An aspartate on a helix of the Wilnyevirus minor tail protein lay between the two halves of an antibody Fv's docking site, with a glutamate on one side and nonpolar residues and a strand on the other. The structures and outcomes described here were all computed, and none was measured.

Target: MSWQVELTKSLDEEGIVAYDVLDSTGHSLRVDVGTRQAIEIYRRGSAIGFSILEWDETGGLISEEHHTSIGLGEPTPVTIPLLVDITTSIYSEYE

Starting Fv: VH: EVQLLESGGGLVQPGGSLRLSCAASGFTFYVYYMAWVRQAPGKGLEWVSRIDRKGDDTHYADSVKGRFTISRDNSKNTLYLQMNSLRAEDTAVYYCAGAKLRIIDKTVDVNPGSFEHWGQGTLVTVSS VL: DIQMTQSPSSLSASVGDRVTITCRASQSISSYLAWYQQKPGKAPKLLIYKASYLQTGVPSRFSGSGSGTEFSLTISGLQPDDFATYYCQQSESLPLTFGQGTKVEIK

Binder residues are marked HC (heavy chain) or LC (light chain), unmarked residues are the target's, and numbering is sequential along each chain.

Initially, HC Arg53 formed salt bridges with that aspartate, Asp85, and with Glu14, which also paired with HC Lys54. HC Thr28 and HC Val31 rested against Ser92. In CDR-H3, HC Leu101, HC Ile103, HC Val108 and HC Val110 together covered Leu82, Ile86, Ile90 and Thr68, while HC Lys106 lay along His66 and His67.

With HC V31I and HC L101F, the first step, the binder was predicted to bind far less tightly. The valine had touched Thr88 and Ser92, and the leucine Asp85 and Ile86. Larger side chains may have crowded the helix, but no reliable pose emerged to show it.

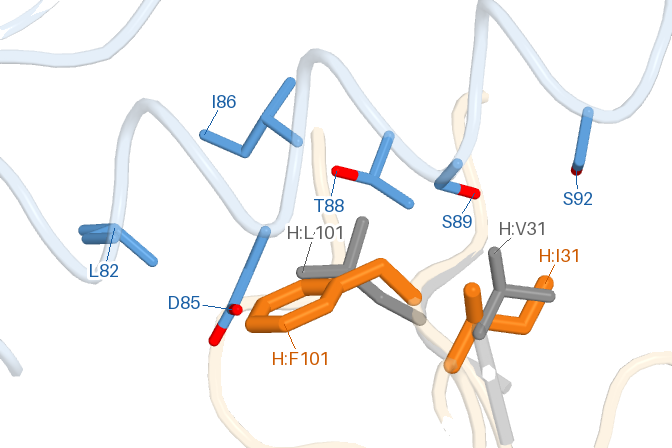
HC L101F and HC V31I near Asp85, Ile86, Thr88 and Ser92, with old side chains gray, new ones orange and target residues blue. Here and below, any dashes link polar atoms that lie close in one sampled model; a bond that most other predictions lack is treated as absent in the text.

HC R53F with HC L101D was expected to weaken binding greatly. The variant could not be placed with confidence. It gave up two salt bridges and put a carboxylate where leucine had met Asp85, plausibly exchanging attraction for repulsion.

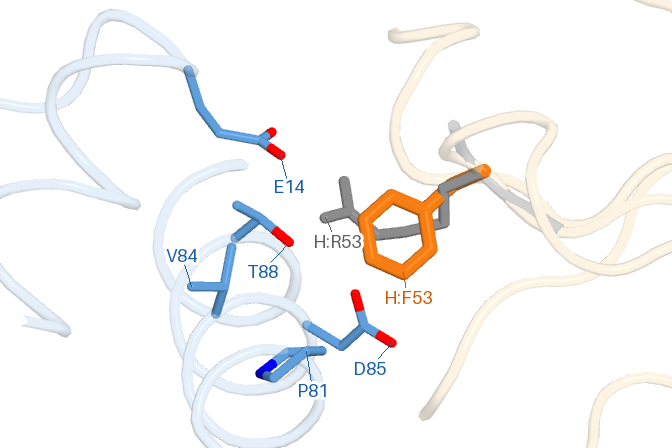
HC R53F, overlaid on the earlier pose, near Glu14 and Asp85.

The variant with HC R53L and HC K106Y was modelled as binding much less strongly than the incumbent, still the starting design. Its pose was uncertain. Leucine could not replace the arginine's salt bridges, and the lysine side chain that had hydrogen-bonded to the His66 backbone was gone too.

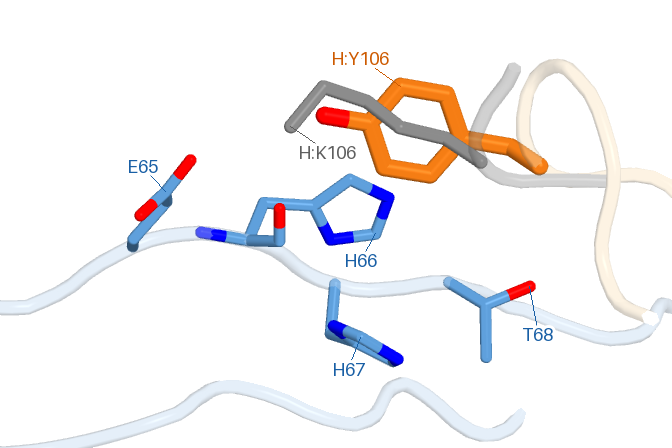
HC K106Y, overlaid on the earlier pose, near His66, His67 and Thr68.

The predicted outcome of HC K54R with HC T107I was an improvement. Lysine had reached only Glu14, whereas arginine, with its broad guanidinium group, bridged both Glu14 and Asp85. HC residue 107 merely grazed Thr68 before and after, so the added bridge seemed the likelier cause, although neither mutation was tried alone. Both entered the incumbent.

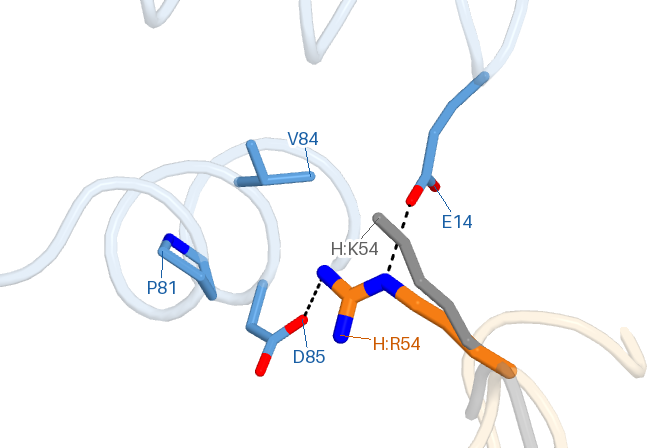
HC K54R near Glu14, Pro81, Val84 and Asp85.

Given HC V31L, HC K106G, HC G113N and LC L96W, the binder's hold was predicted to loosen sharply. No dependable pose resulted. The latter two positions had made no steady target contact, while glycine at HC 106 removed the side chain lying against His66 and His67, one possible cause among four.

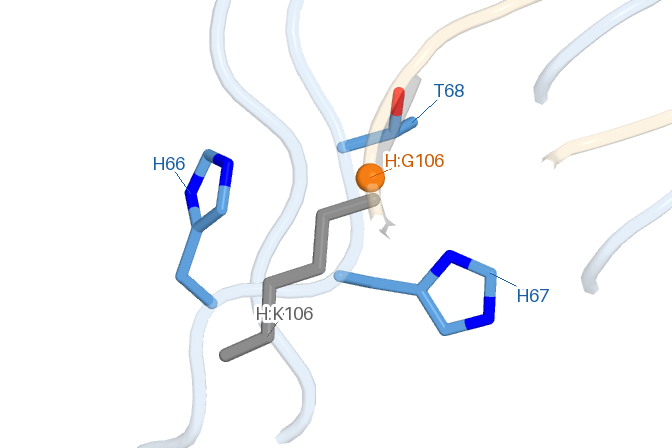
HC K106G near His66, His67 and Thr68.

With HC Y33H and HC I103L, the modelled binder appeared to bind far less tightly. Isoleucine had packed against Thr68 and Ile90, but leucine only brushed them, suggesting that the position of the branch mattered. Histidine lost the tyrosine's faint touch on Asp85. HC Tyr30 gained a hydrogen bond to Glu95, but other contacts vanished, including the backbone hydrogen bond from HC Leu101 to Ser89.

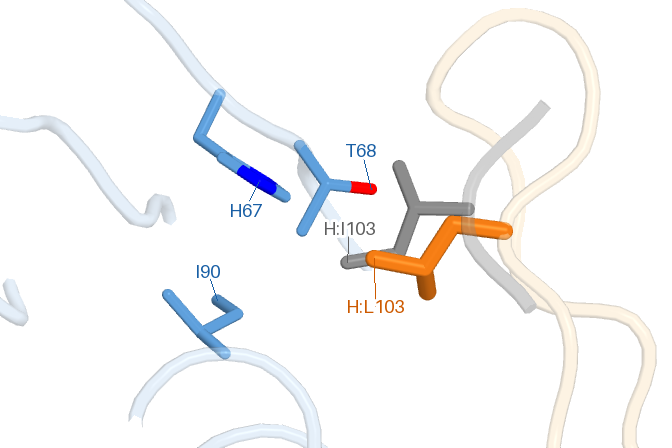
HC I103L near His67, Thr68 and Ile90.

HC Y30N with HC V108T was expected to weaken binding severely. The tyrosine had only skimmed the target, whereas the valine had sat against Thr68 and Ile86. A hydroxyl may have suited that partly nonpolar spot poorly, though the variant's placement was unresolved.

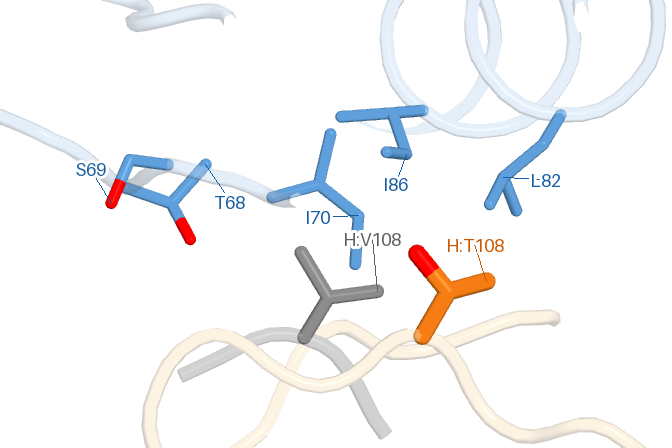
HC V108T, overlaid on the earlier pose, near Thr68 and Ile86.

A variant combining HC T28Y, Y30L, V31T and V108I was computed to bind much less strongly than the incumbent. This step altered both residues resting on Ser92, removed a threonine hydrogen-bonded to Glu95 and enlarged the side chain facing Ile86. Without a trustworthy pose, the cause remained open.

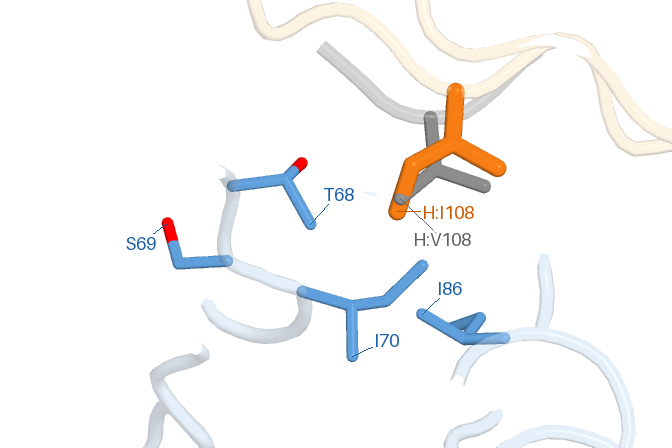
HC V108I near Thr68, Ser69, Ile70 and Ile86.

The predicted outcome of HC I107V with HC V108T was a large loss. HC Val107 touched the target only lightly, while HC Thr108 kept contact with Ile86 and gained hydrogen bonds to Thr68 and the Ser69 backbone. However, HC Val31 no longer packed against Ser92, nor HC Ile103 against Ile90, and HC Leu101 lost its bond to Ser89. New bonds along the strand apparently did not repay the losses on the helix.

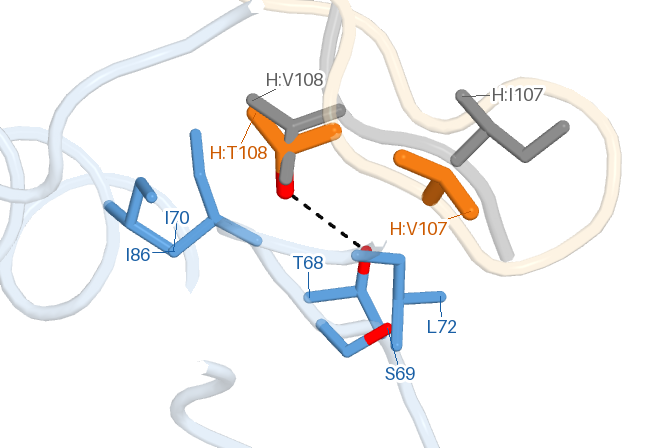
HC V108T and HC I107V near Thr68, Ser69, Leu72 and Ile86.

With HC V31L and HC V108P present, the binder's hold was predicted to tighten. Leucine kept the packing against Ser92 and proline that against Ile86, although packing against Thr88 and Thr68 fell away and HC Thr28 left Ser92. HC Tyr33 gained a hydrogen bond to Asp85, and HC Val110 reached Thr76. Compact, nonpolar proline may have steadied the loop, but its share was not isolated. Both mutations were carried forward.

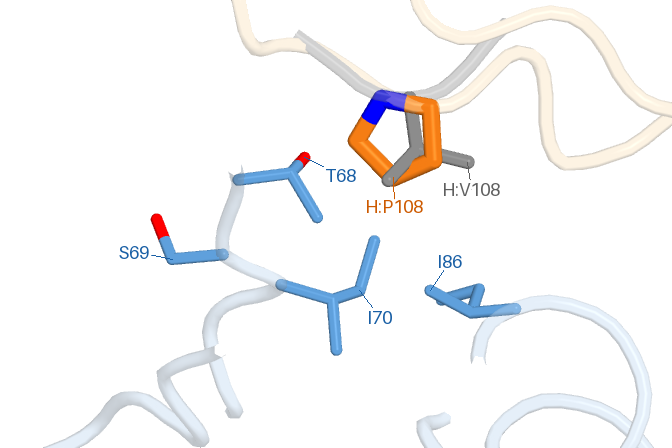
HC V108P near Thr68, Ser69, Ile70 and Ile86.

With HC T28D, Y30R, Y33W and F115Y, the binder was predicted to bind more tightly. Tryptophan laid its broad ring against Asp85 in place of the tyrosine's hydrogen bond. HC Arg54 gained packing against Pro81 and HC Leu101 against Ser89, while HC Val110 left Thr76. HC Arg30 only grazed Glu14, HC Tyr115 made no steady contact, and HC Asp28 sat near the like-charged Glu95. Closer packing along the helix may have outweighed that repulsion. All four mutations joined the incumbent.

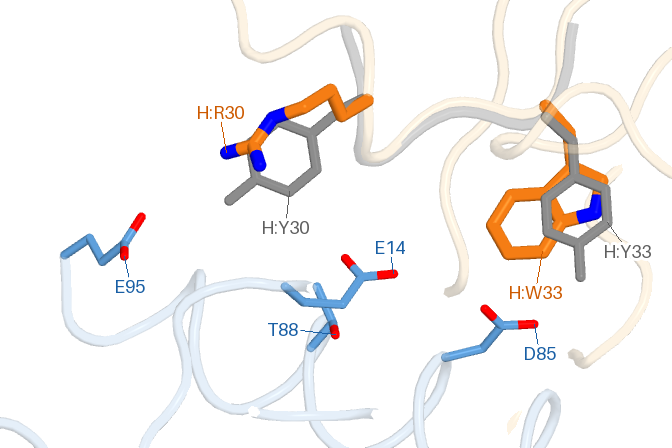
HC Y33W and HC Y30R near Glu14, Asp85, Thr88 and Glu95.

The combination of HC L31V, W33Y, K106G and V110P was expected to weaken binding greatly. It yielded no credible pose. Besides reversing two accepted mutations, it replaced the valine on Leu82 and again stripped the lysine from the strand, which strengthened suspicion of that glycine without singling it out.

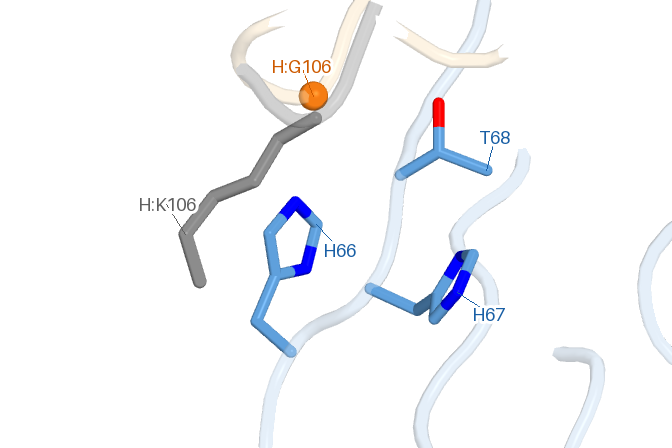
HC K106G beside His66, His67 and Thr68.

The variant with HC L101K and HC I107P was modelled as binding far less strongly than the incumbent. Its position on the target was unsettled. Lysine may have been costly to bury where leucine had covered Ile86, even with Asp85 nearby, and a second consecutive proline may have distorted the loop.

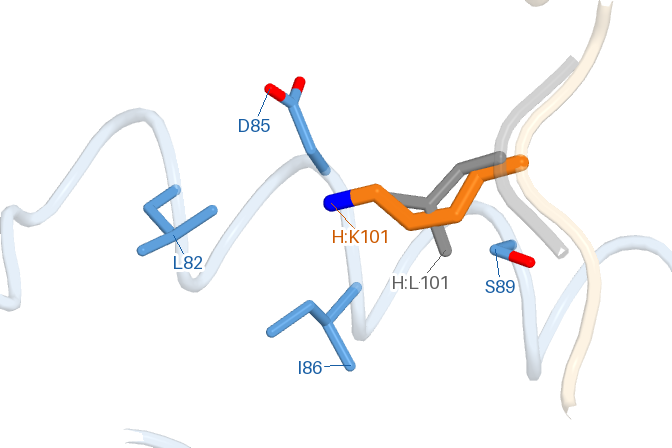
HC L101K, overlaid on the earlier pose, near Leu82, Asp85, Ile86 and Ser89.

The computed outcome of HC W33G with HC I107A was a heavy loss. The ring on Asp85 and the light touch on Thr68 disappeared, and the pose shifted. HC Arg53, HC Arg54 and HC Leu101 each lost some packing, suggesting that the tryptophan had helped to seat its neighbours.

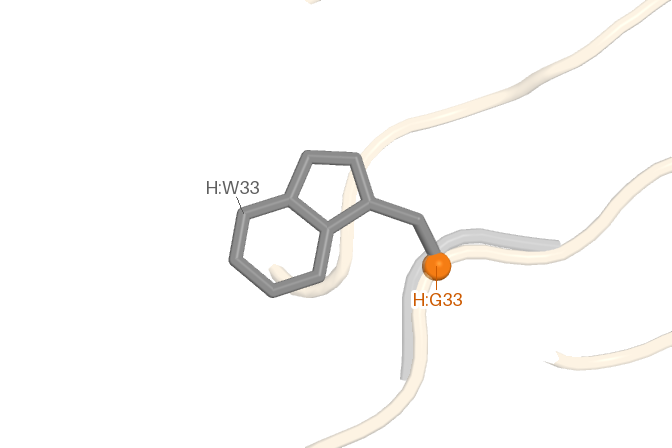
HC W33G, with the old binder overlaid on the new pose and no target residue near enough to draw.

Given HC R53S and HC R54L, the binder's hold was predicted to loosen drastically. Each arginine had bridged Glu14 and Asp85, which neither neutral replacement could do. No reliable pose was found, and lost charge pairing was the likely reason.

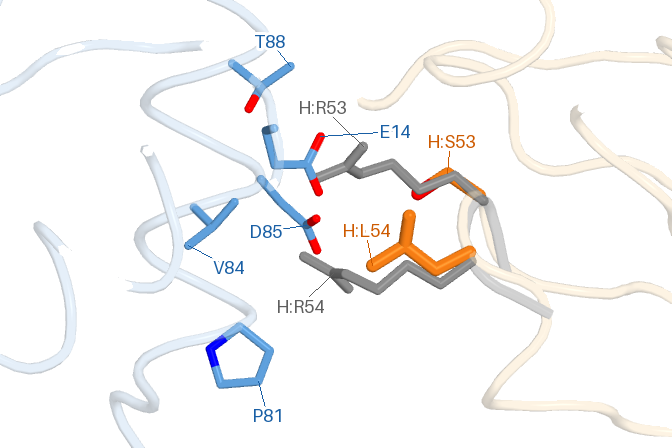
HC R54L and HC R53S, overlaid on the earlier pose, near Glu14, Pro81 and Asp85.

The best design carried HC T28D, Y30R, V31L, Y33W, K54R, T107I, V108P and F115Y. Its interface was modelled with confidence, and its predicted binding was far better than at the start.

Final Fv: VH: EVQLLESGGGLVQPGGSLRLSCAASGFDFRLYWMAWVRQAPGKGLEWVSRIDRRGDDTHYADSVKGRFTISRDNSKNTLYLQMNSLRAEDTAVYYCAGAKLRIIDKIPDVNPGSYEHWGQGTLVTVSS VL: DIQMTQSPSSLSASVGDRVTITCRASQSISSYLAWYQQKPGKAPKLLIYKASYLQTGVPSRFSGSGSGTEFSLTISGLQPDDFATYYCQQSESLPLTFGQGTKVEIK

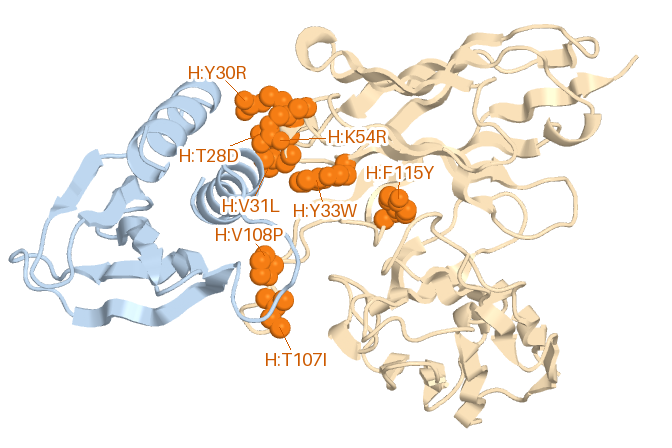
The whole final complex, with the target pale blue, the binder pale orange and side chains that differ from the start as orange spheres.

The predictions favored arginines at HC 53 and 54 to pair with Glu14 and Asp85, together with tryptophan at HC 33 against Asp85. Over Leu82, Ile86 and Ile90 they favored closely fitted nonpolar side chains: leucine at HC 101, isoleucine at HC 103, proline at HC 108 and valine at HC 110. Lysine at HC 106 supplied the main contact with the strand. They disfavored designs that neutralized those basic residues, put charge or an aromatic ring at HC 101, shrank HC 33, or traded helix packing for extra hydrogen bonds to the strand. Because every step combined mutations, each preference for a single position remained an inference.